# Side-chain chemistry at a nanobody interface with a DUF7344 protein

The target, a DUF7344 domain-containing protein from Halobacteriales: MSQDQNRGSVSPPNVSEKDVLPIDSESESLDAILRALSDHRRRCICHYLAQSDEAMTVDELAELLAASMTAKTRAVLTSAEIEKTRAELLQMHLPKLTEVGIVAHDADEGVVRLADSPGVEECLRAATSVDLQ

The starting nanobody: QVQLQESGGGLVQPGGSLRLSCAASGRTISTDDVSWFRQAPGKEREFVAVAETRLLPPFYADSVQGRFTVSRDDAKNTVYLQMNSLKPEDTAVYYCAIYLGYSSGPKFGYWGQGTQVTVSS

The predicted pose of the binder on its target:
Amino acid sequence: MSQDQNRGSVSPPNVSEKDVLPIDSESESLDAILRALSDHRRRCICHYLAQSDEAMTVDELAELLAASMTAKTRAVLTSAEIEKTRAELLQMHLPKLTEVGIVAHDADEGVVRLADSPGVEECLRAATSVDLQ
Amino acid sequence: QVQLQESGGGLVQPGGSLRLSCAASGRTISTDDVSWFRQAPGKEREFVAVAETRLLPPFYADSVQGRFTVSRDDAKNTVYLQMNSLKPEDTAVYYCAIYLGYSSGPKFGYWGQGTQVTVSS
């Protein structure tokens, strides 16, 4: 979007390109990120990965997500509850998060990590700030 | 080589308080989930509470919720169970154990020897 220049009439100050949000490939990428993060479960996944600093196994992530969704802890969850969550992670959540570049999933090693992207980091920081209120 | 040792049990009147300790040697437990269990005579061992170290809050069995509190002192490599408002039904041997995972092996290990808690009616 081109920016207005002041042409000598009494009008608002010139609108620079910095005053107008651009529409470009990064805007479309942000749309995809925000759509992926519109699901509370996927935000929980990203939150746990962010707190680890290291890659997390799918098994551990399944335990944490199952605990969050059931208001229980790993000590009392059944294998069936954890396996259900693990299946959802593998079939639904991780593919969506990987597709938009929020996480990297190494299926051979069975580990997941956050992608190293400033845009993803900022979105997650904002979402976490709201979710923890 | 890894050992958990419970202590702090004893005889107490109903309504009284005790604090149990689970001290570890041979392993740093600051990154472990440490769970408390109890077993009354003739009954199955049951979950009481867990001191969580990752991203999860402490968790309590319904029967002790609001009366028992877990805490940890990583400098002493120790987890505590503060037991308030004790009832005769709390009479049991109390054990601590470390969560090992949900997969094919045993879910808990490194069980301590236990400490007797007796709440006299």

The site combined a target loop, K72 to L77, with neighboring helices. One helical patch offered Y48, Q51, L64 and A67 for packing, while another carried the acidic D59, E60 and E63, with I82 nearby. The nanobody met this surface with all three complementarity-determining regions (CDRs) and framework residue F47. Residues are numbered sequentially along each chain, not by an antibody scheme.

All structures and binding changes described here were predicted by computation, and none was observed experimentally. Every substitution was in the binder, and each mutant was built from and compared with the incumbent, the best design up to that point.

## CDR2 and the CDR3 tyrosines

S35V/V50W/L55M ranked far worse than the starting design. Binder S35, in CDR1, had only grazed target A75, while in CDR2, V50 had rested on target T73 and L55 on target Y48 and Q51. The mutant could not be placed reliably on the target. Tryptophan may have been too large for the valine's space, but the three substitutions could not be judged separately.

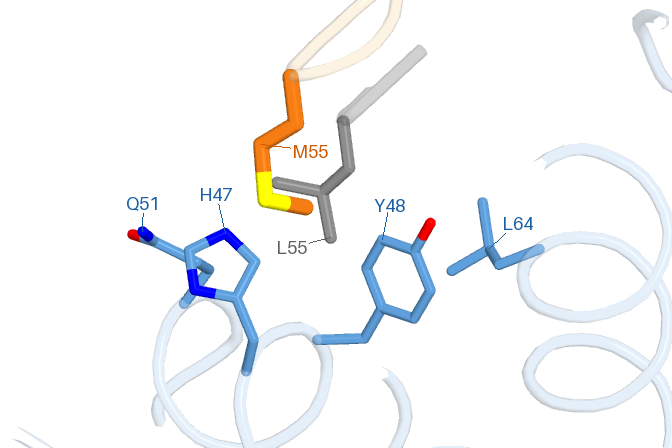
L55M laid onto the earlier pose near target H47, Y48, Q51 and L64, with the old side chain gray, the new one orange and target residues blue. Here and below, any dashes link polar atoms that lie close in one sampled model; some don't hold up in repeat predictions, and the text doesn't count them.

For E52Y/Y99V/Y102H, predicted binding was much weaker, with no dependable pose. Binder E52 had formed a hydrogen bond to target T73 and a salt bridge to target R74. In CDR3, Y99 and Y102 had packed against the acidic helix and hydrogen-bonded to target E63 and D59, respectively. Losing a charge and both tyrosine hydroxyls at once plausibly removed too much polar pairing.

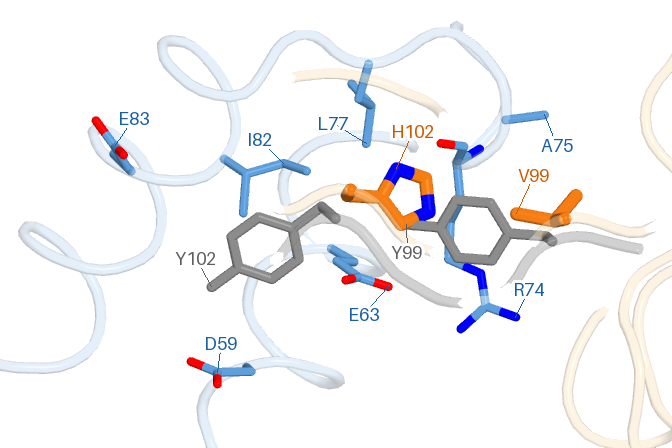
Y102H and Y99V with target D59, E63, R74 and I82.

The single substitution F59N was predicted to be strongly deleterious. This CDR2 phenylalanine had lain across target K72, T73 and V76, and without it the model found no convincing complex. Asparagine is smaller and polar, so the result suggested that this stretch of loop needed a broad nonpolar partner.

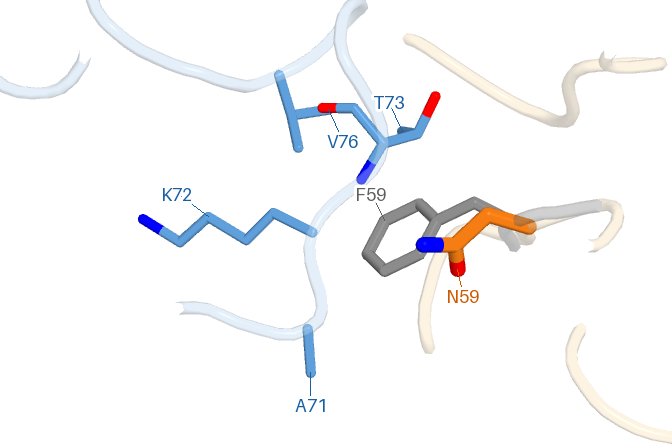
F59N with target A71, K72, T73 and V76.

L55A/F59V/Y102S/K107T also ranked far worse, and its placement was uncertain. Every substitution shortened a contacting side chain, including binder K107 in CDR3, which had packed on target A75 and hydrogen-bonded to the backbone of A75 and L77. Surface was probably lost at several places together.

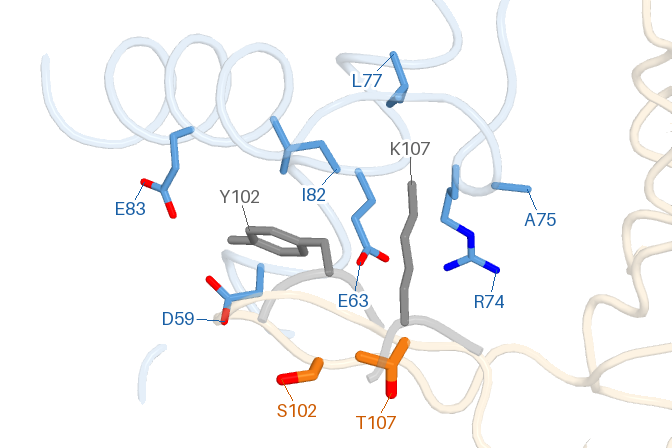
Y102S and K107T laid onto the earlier pose near target D59, E63, A75, L77 and I82.

Predicted binding was much weaker for D33Y/F59E/Y102N, which yielded no trustworthy pose. Binder D33, in CDR1, had formed a salt bridge with target R74 that tyrosine could not reproduce. The mutant also gave up the rings at binder positions 59 and 102, and the earlier F59N result suggested that losing the first might have been enough.

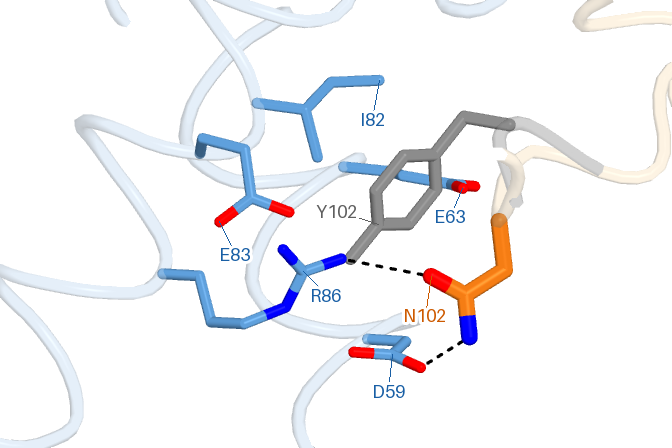
Y102N with target D59, E63, I82, E83 and R86.

## Around target R74 and A75

T31N/D33E/F108Y ranked far worse. Binder T31 had made no lasting contact, D33 had paired with target R74, and F108 in CDR3 had packed on target A75. Adding a methylene to the acid and a hydroxyl to the ring are conservative changes, yet no reliable complex emerged. The space around the target loop may have been tight.

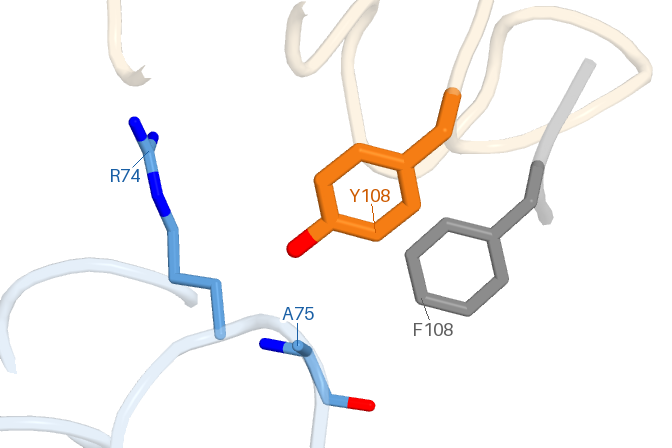
F108Y with target R74 and A75.

S35N was predicted to be beneficial and became the incumbent. Like serine, the asparagine merely brushed target A75, so its own contacts did not explain the gain. Elsewhere, binder F47 gained packing on target T73, binder L56 reached target R74, and binder R54 hydrogen-bonded to the backbone of target Q51. Binder E52 lost its bonds to target T73 and R74. The substitution seemed to have subtly reseated the nanobody.

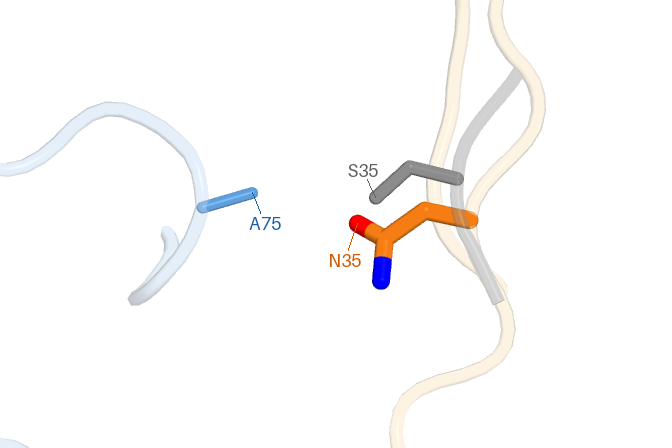
S35N beside target A75.

Built on this new incumbent, L56G/L100K/F108Y ranked far worse and lacked a credible pose. Binder L56, in CDR2, had packed on target L64, A67 and R74, and glycine left no side chain to do so. Binder L100 had no stable contact, while F108Y again altered the ring over target A75. The missing leucine was a plausible cause, though it was not isolated.

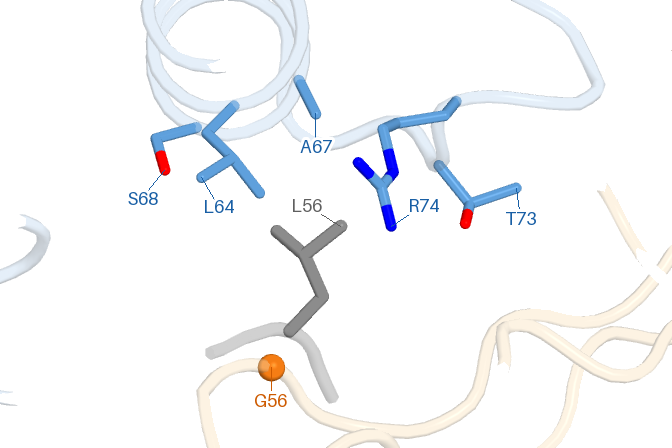
L56G laid onto the earlier pose near target L64, A67, T73 and R74.

D33E/N35S/L55Y/G109L was predicted to be strongly deleterious. It lengthened the acid facing target R74, restored the serine near target A75, and enlarged the residue lying on target Y48, Q51 and L64. Binder G109 in CDR3 had made no steady contact, but replacing a glycine can restrict a loop's conformation. With no reliable pose, the cause remained open.

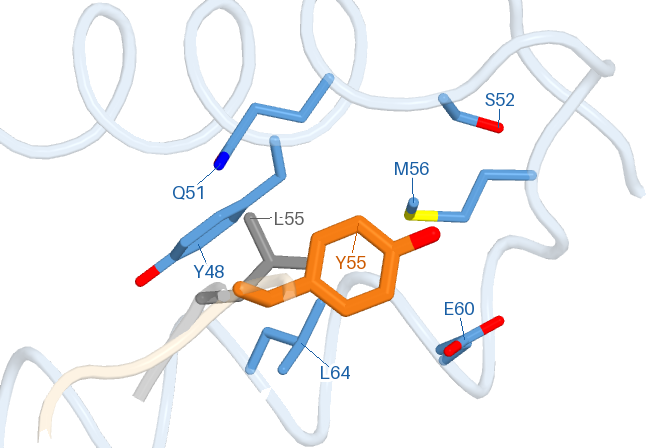
L55Y with target Y48, Q51, M56 and L64.

With L56I alone, predicted binding was much weaker, and the model could not settle on a complex. Isoleucine matches leucine in size and hydrophobicity but branches closer to the backbone. The fit against target L64, A67 and R74 therefore appeared to depend on shape, or on the CDR2 conformation that leucine allowed.

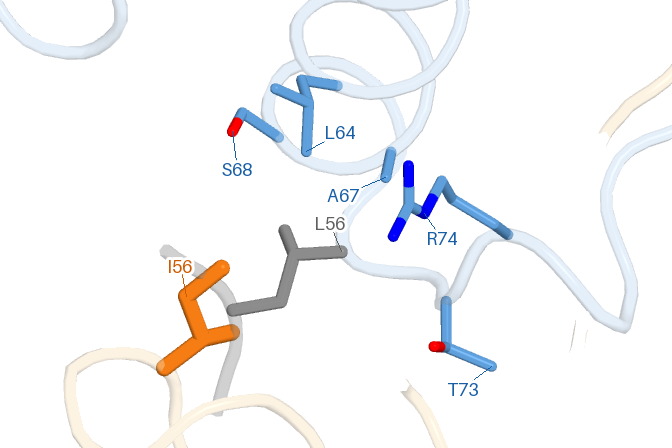
L56I laid onto the earlier pose near target L64, A67, T73 and R74.

D33E by itself ranked worse. The glutamate kept the salt bridge to target R74, and binder Y102 gained a hydrogen bond to target E83. These contacts did not account for the decline, but they showed that preserving a charge pair did not guarantee an equally favorable prediction.

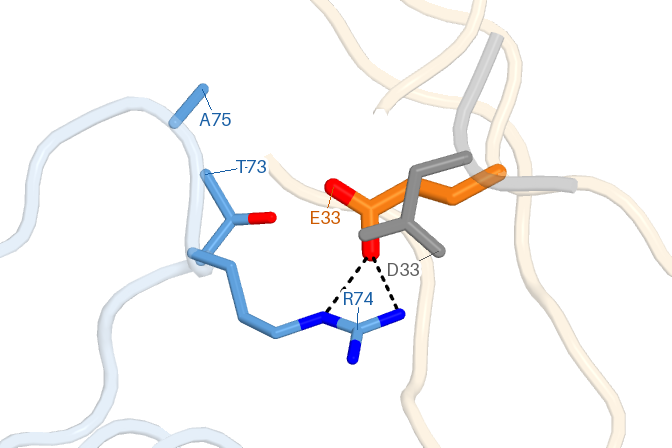
D33E with target T73, R74 and A75.

N35L/L56I/Y99S/F108H was predicted to be strongly deleterious, leaving the pose unresolved. It repeated L56I, already costly alone, and removed the tyrosine that had bonded to target E63 and packed on target R74. It also changed the polarity of binder residues 35 and 108, both near target A75. Their individual effects could not be separated.

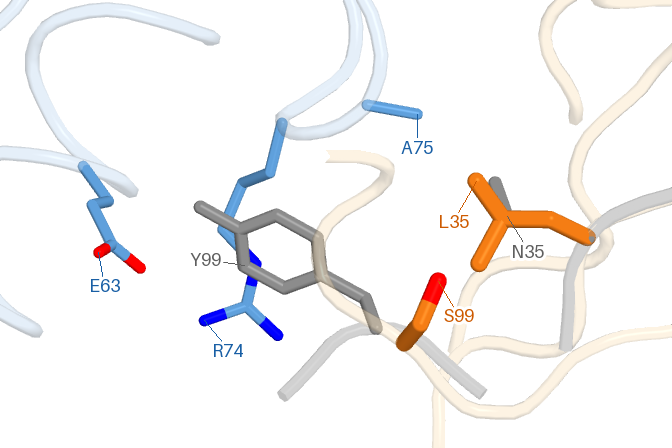
Y99S and N35L laid onto the earlier pose near target E63, R74 and A75.

## CDR3 and the target loop

K107E ranked far worse and gave no dependable complex. In the incumbent, binder K107 touched target R74, A75 and L77 only lightly, although it had bonded to this loop's backbone in the starting design. Lysine can donate hydrogen bonds to backbone carbonyls, whereas glutamate cannot, so the charge reversal may have spoiled that match.

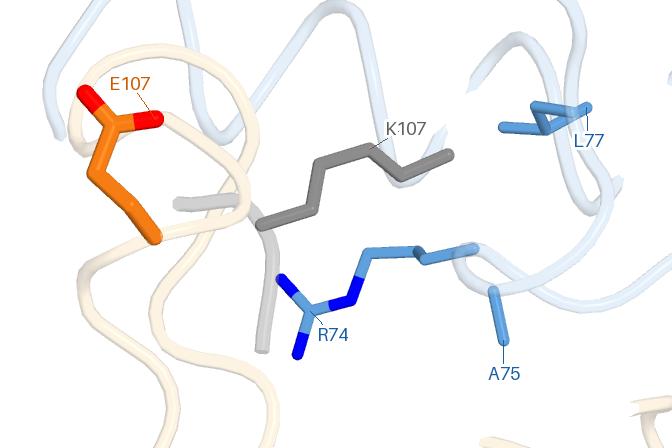
K107E laid onto the earlier pose near target R74, A75 and L77.

Predicted binding was much weaker for D33A/L55F/F108W, although this mutant retained a pose. Binder A33 scarcely reached target R74, and the salt bridge was gone. Binder F55 and W108 kept their predecessors' packing partners. Binder E52 regained its bonds to target T73 and R74, and Y102 bonded to target E83. However, binder F47 and F59 both came off target V76, and binder S103 lost a hydrogen bond to target D59. The poorer packing on the loop may have outweighed the new polar contacts.

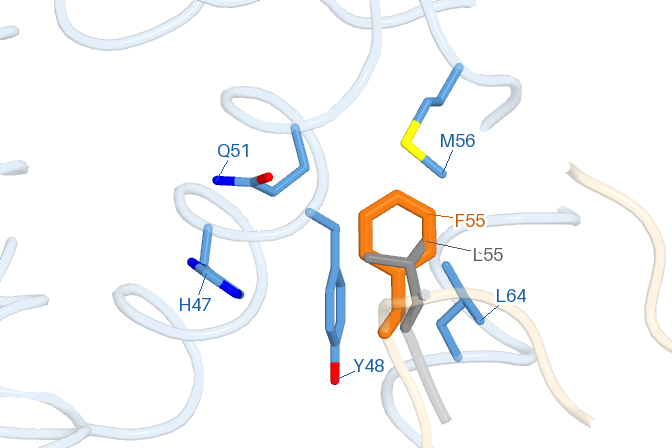
L55F with target Y48, Q51, M56 and L64.

K107N was predicted to be strongly deleterious, again without a reliable pose. Asparagine can donate hydrogen bonds, but it is short and uncharged. Together with K107E, this suggested that binder position 107 needed length, positive charge or both to engage the target loop around R74 to L77.

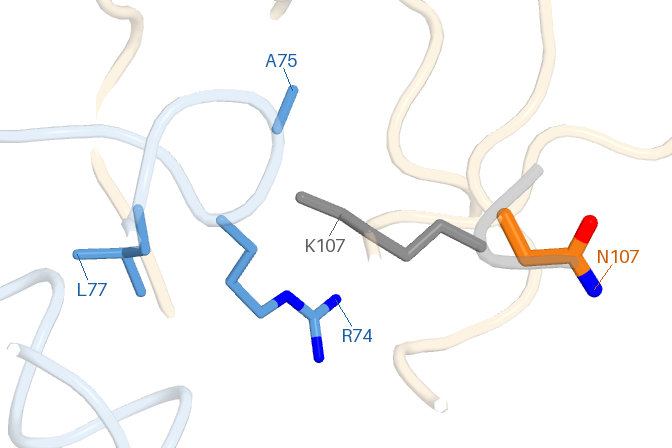
K107N with target R74, A75 and L77.

D33E/S103Y/K107R ranked far better and became the incumbent. Binder R107 hydrogen-bonded to the backbone of target R74 and L77, as suits a long side chain with several donors. In CDR3, Y103 traded serine's hydrogen bond to target D59 for packing across D59, I82 and R86. Binder E33 kept the salt bridge to target R74, Y102 bonded to target E83, and L56 lost contact with target A67. Since D33E alone had ranked worse, the gain probably came from one or both CDR3 substitutions.

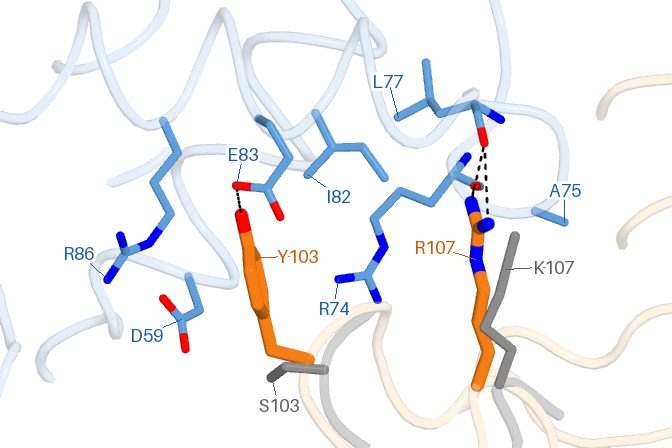
S103Y and K107R with target D59, R74, L77, I82 and R86.

## CDR2 and the helical patch at target Y48

With N35S/R54K/L55Y/P106E, predicted binding was stronger still, and all four substitutions were carried forward. Binder K54 kept arginine's packing and backbone hydrogen bond at target Q51 and added a salt bridge to target D53. Binder Y55 covered target Y48, Q51 and L64 as leucine had, and also reached M56. Binder S35 only skimmed target A75, and residue 106 in CDR3 made no steady contact before or after.

Elsewhere, binder E33 exchanged its salt bridge for packing on target R74, L56 recovered target A67, and F47 left target T73. The added CDR2 contacts offered a plausible explanation, but no single substitution could be credited. D33E, N35S and L55Y had all appeared in a much poorer mutant, so either its G109L or the different background had mattered.

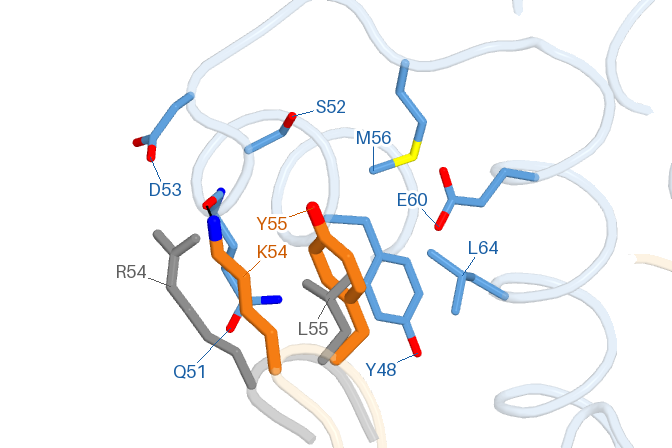
L55Y and R54K with target Y48, Q51, D53, M56 and L64.

Y55N ranked far worse than this incumbent. The asparagine made no lasting contact where tyrosine had covered target Y48, Q51, M56 and L64, and neighboring binder K54 lost its hold on target Q51. Binder E33 regained its salt bridge to target R74 and binder E52 its hydrogen bond to target T73, but these did not compensate. A large side chain at position 55 appeared to hold this edge of CDR2 against the target.

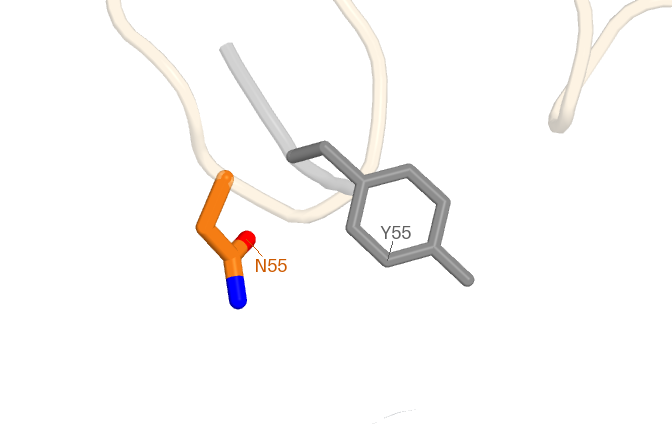
Y55N, with the old binder laid onto the new pose and no target residue close enough to be drawn.

## What the predictions favored

The best design overall carried D33E/R54K/L55Y/S103Y/P106E/K107R, with position 35 back at serine. It ranked far better than the start, and its interface was modelled with confidence.

Its sequence: QVQLQESGGGLVQPGGSLRLSCAASGRTISTDEVSWFRQAPGKEREFVAVAETKYLPPFYADSVQGRFTVSRDDAKNTVYLQMNSLKPEDTAVYYCAIYLGYYSGERFGYWGQGTQVTVSS

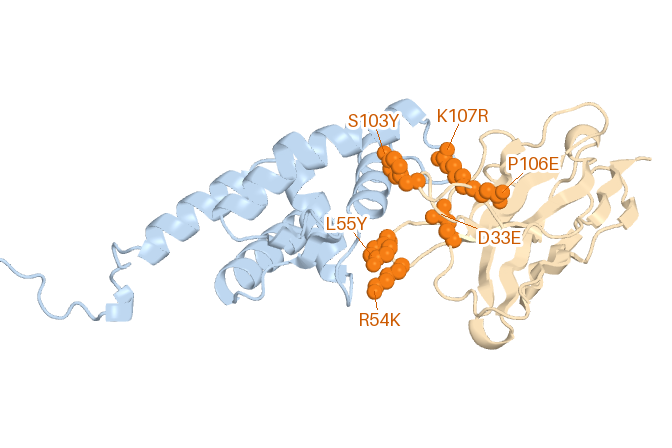
The whole final complex, with the target pale blue, the binder pale orange and side chains that differ from the start as orange spheres.

On the target's K72 to L77 loop, the predictions favored nonpolar cover from binder F47, V50, F59 and F108, together with a long, positively charged donor at position 107 to reach the backbone. The best design used arginine there, and it set E33 against target R74, although glutamate had been no improvement by itself.

On the target helices, the favored arrangement was broad packing edged with polar bonds. Binder Y55 covered the patch at target Y48 and M56, L56 fitted against target L64 and A67, and K54 paired with target Q51 and D53. In CDR3, Y99 and the backbone of Y102 hydrogen-bonded to target E63, Y102 also bonded to target S79 and E83, and Y103 spread over target D59, I82 and R86.

The clearest things to avoid, each isolated by a single substitution, were a small polar residue at binder position 55 or 59, isoleucine at 56, and an acidic or short neutral residue at 107. Mutants that replaced Y99 or Y102 also ranked far worse, though always alongside other changes. Overall, the predictions favored preserving well-fitted packing and the reach to the target loop's backbone over keeping any one salt bridge.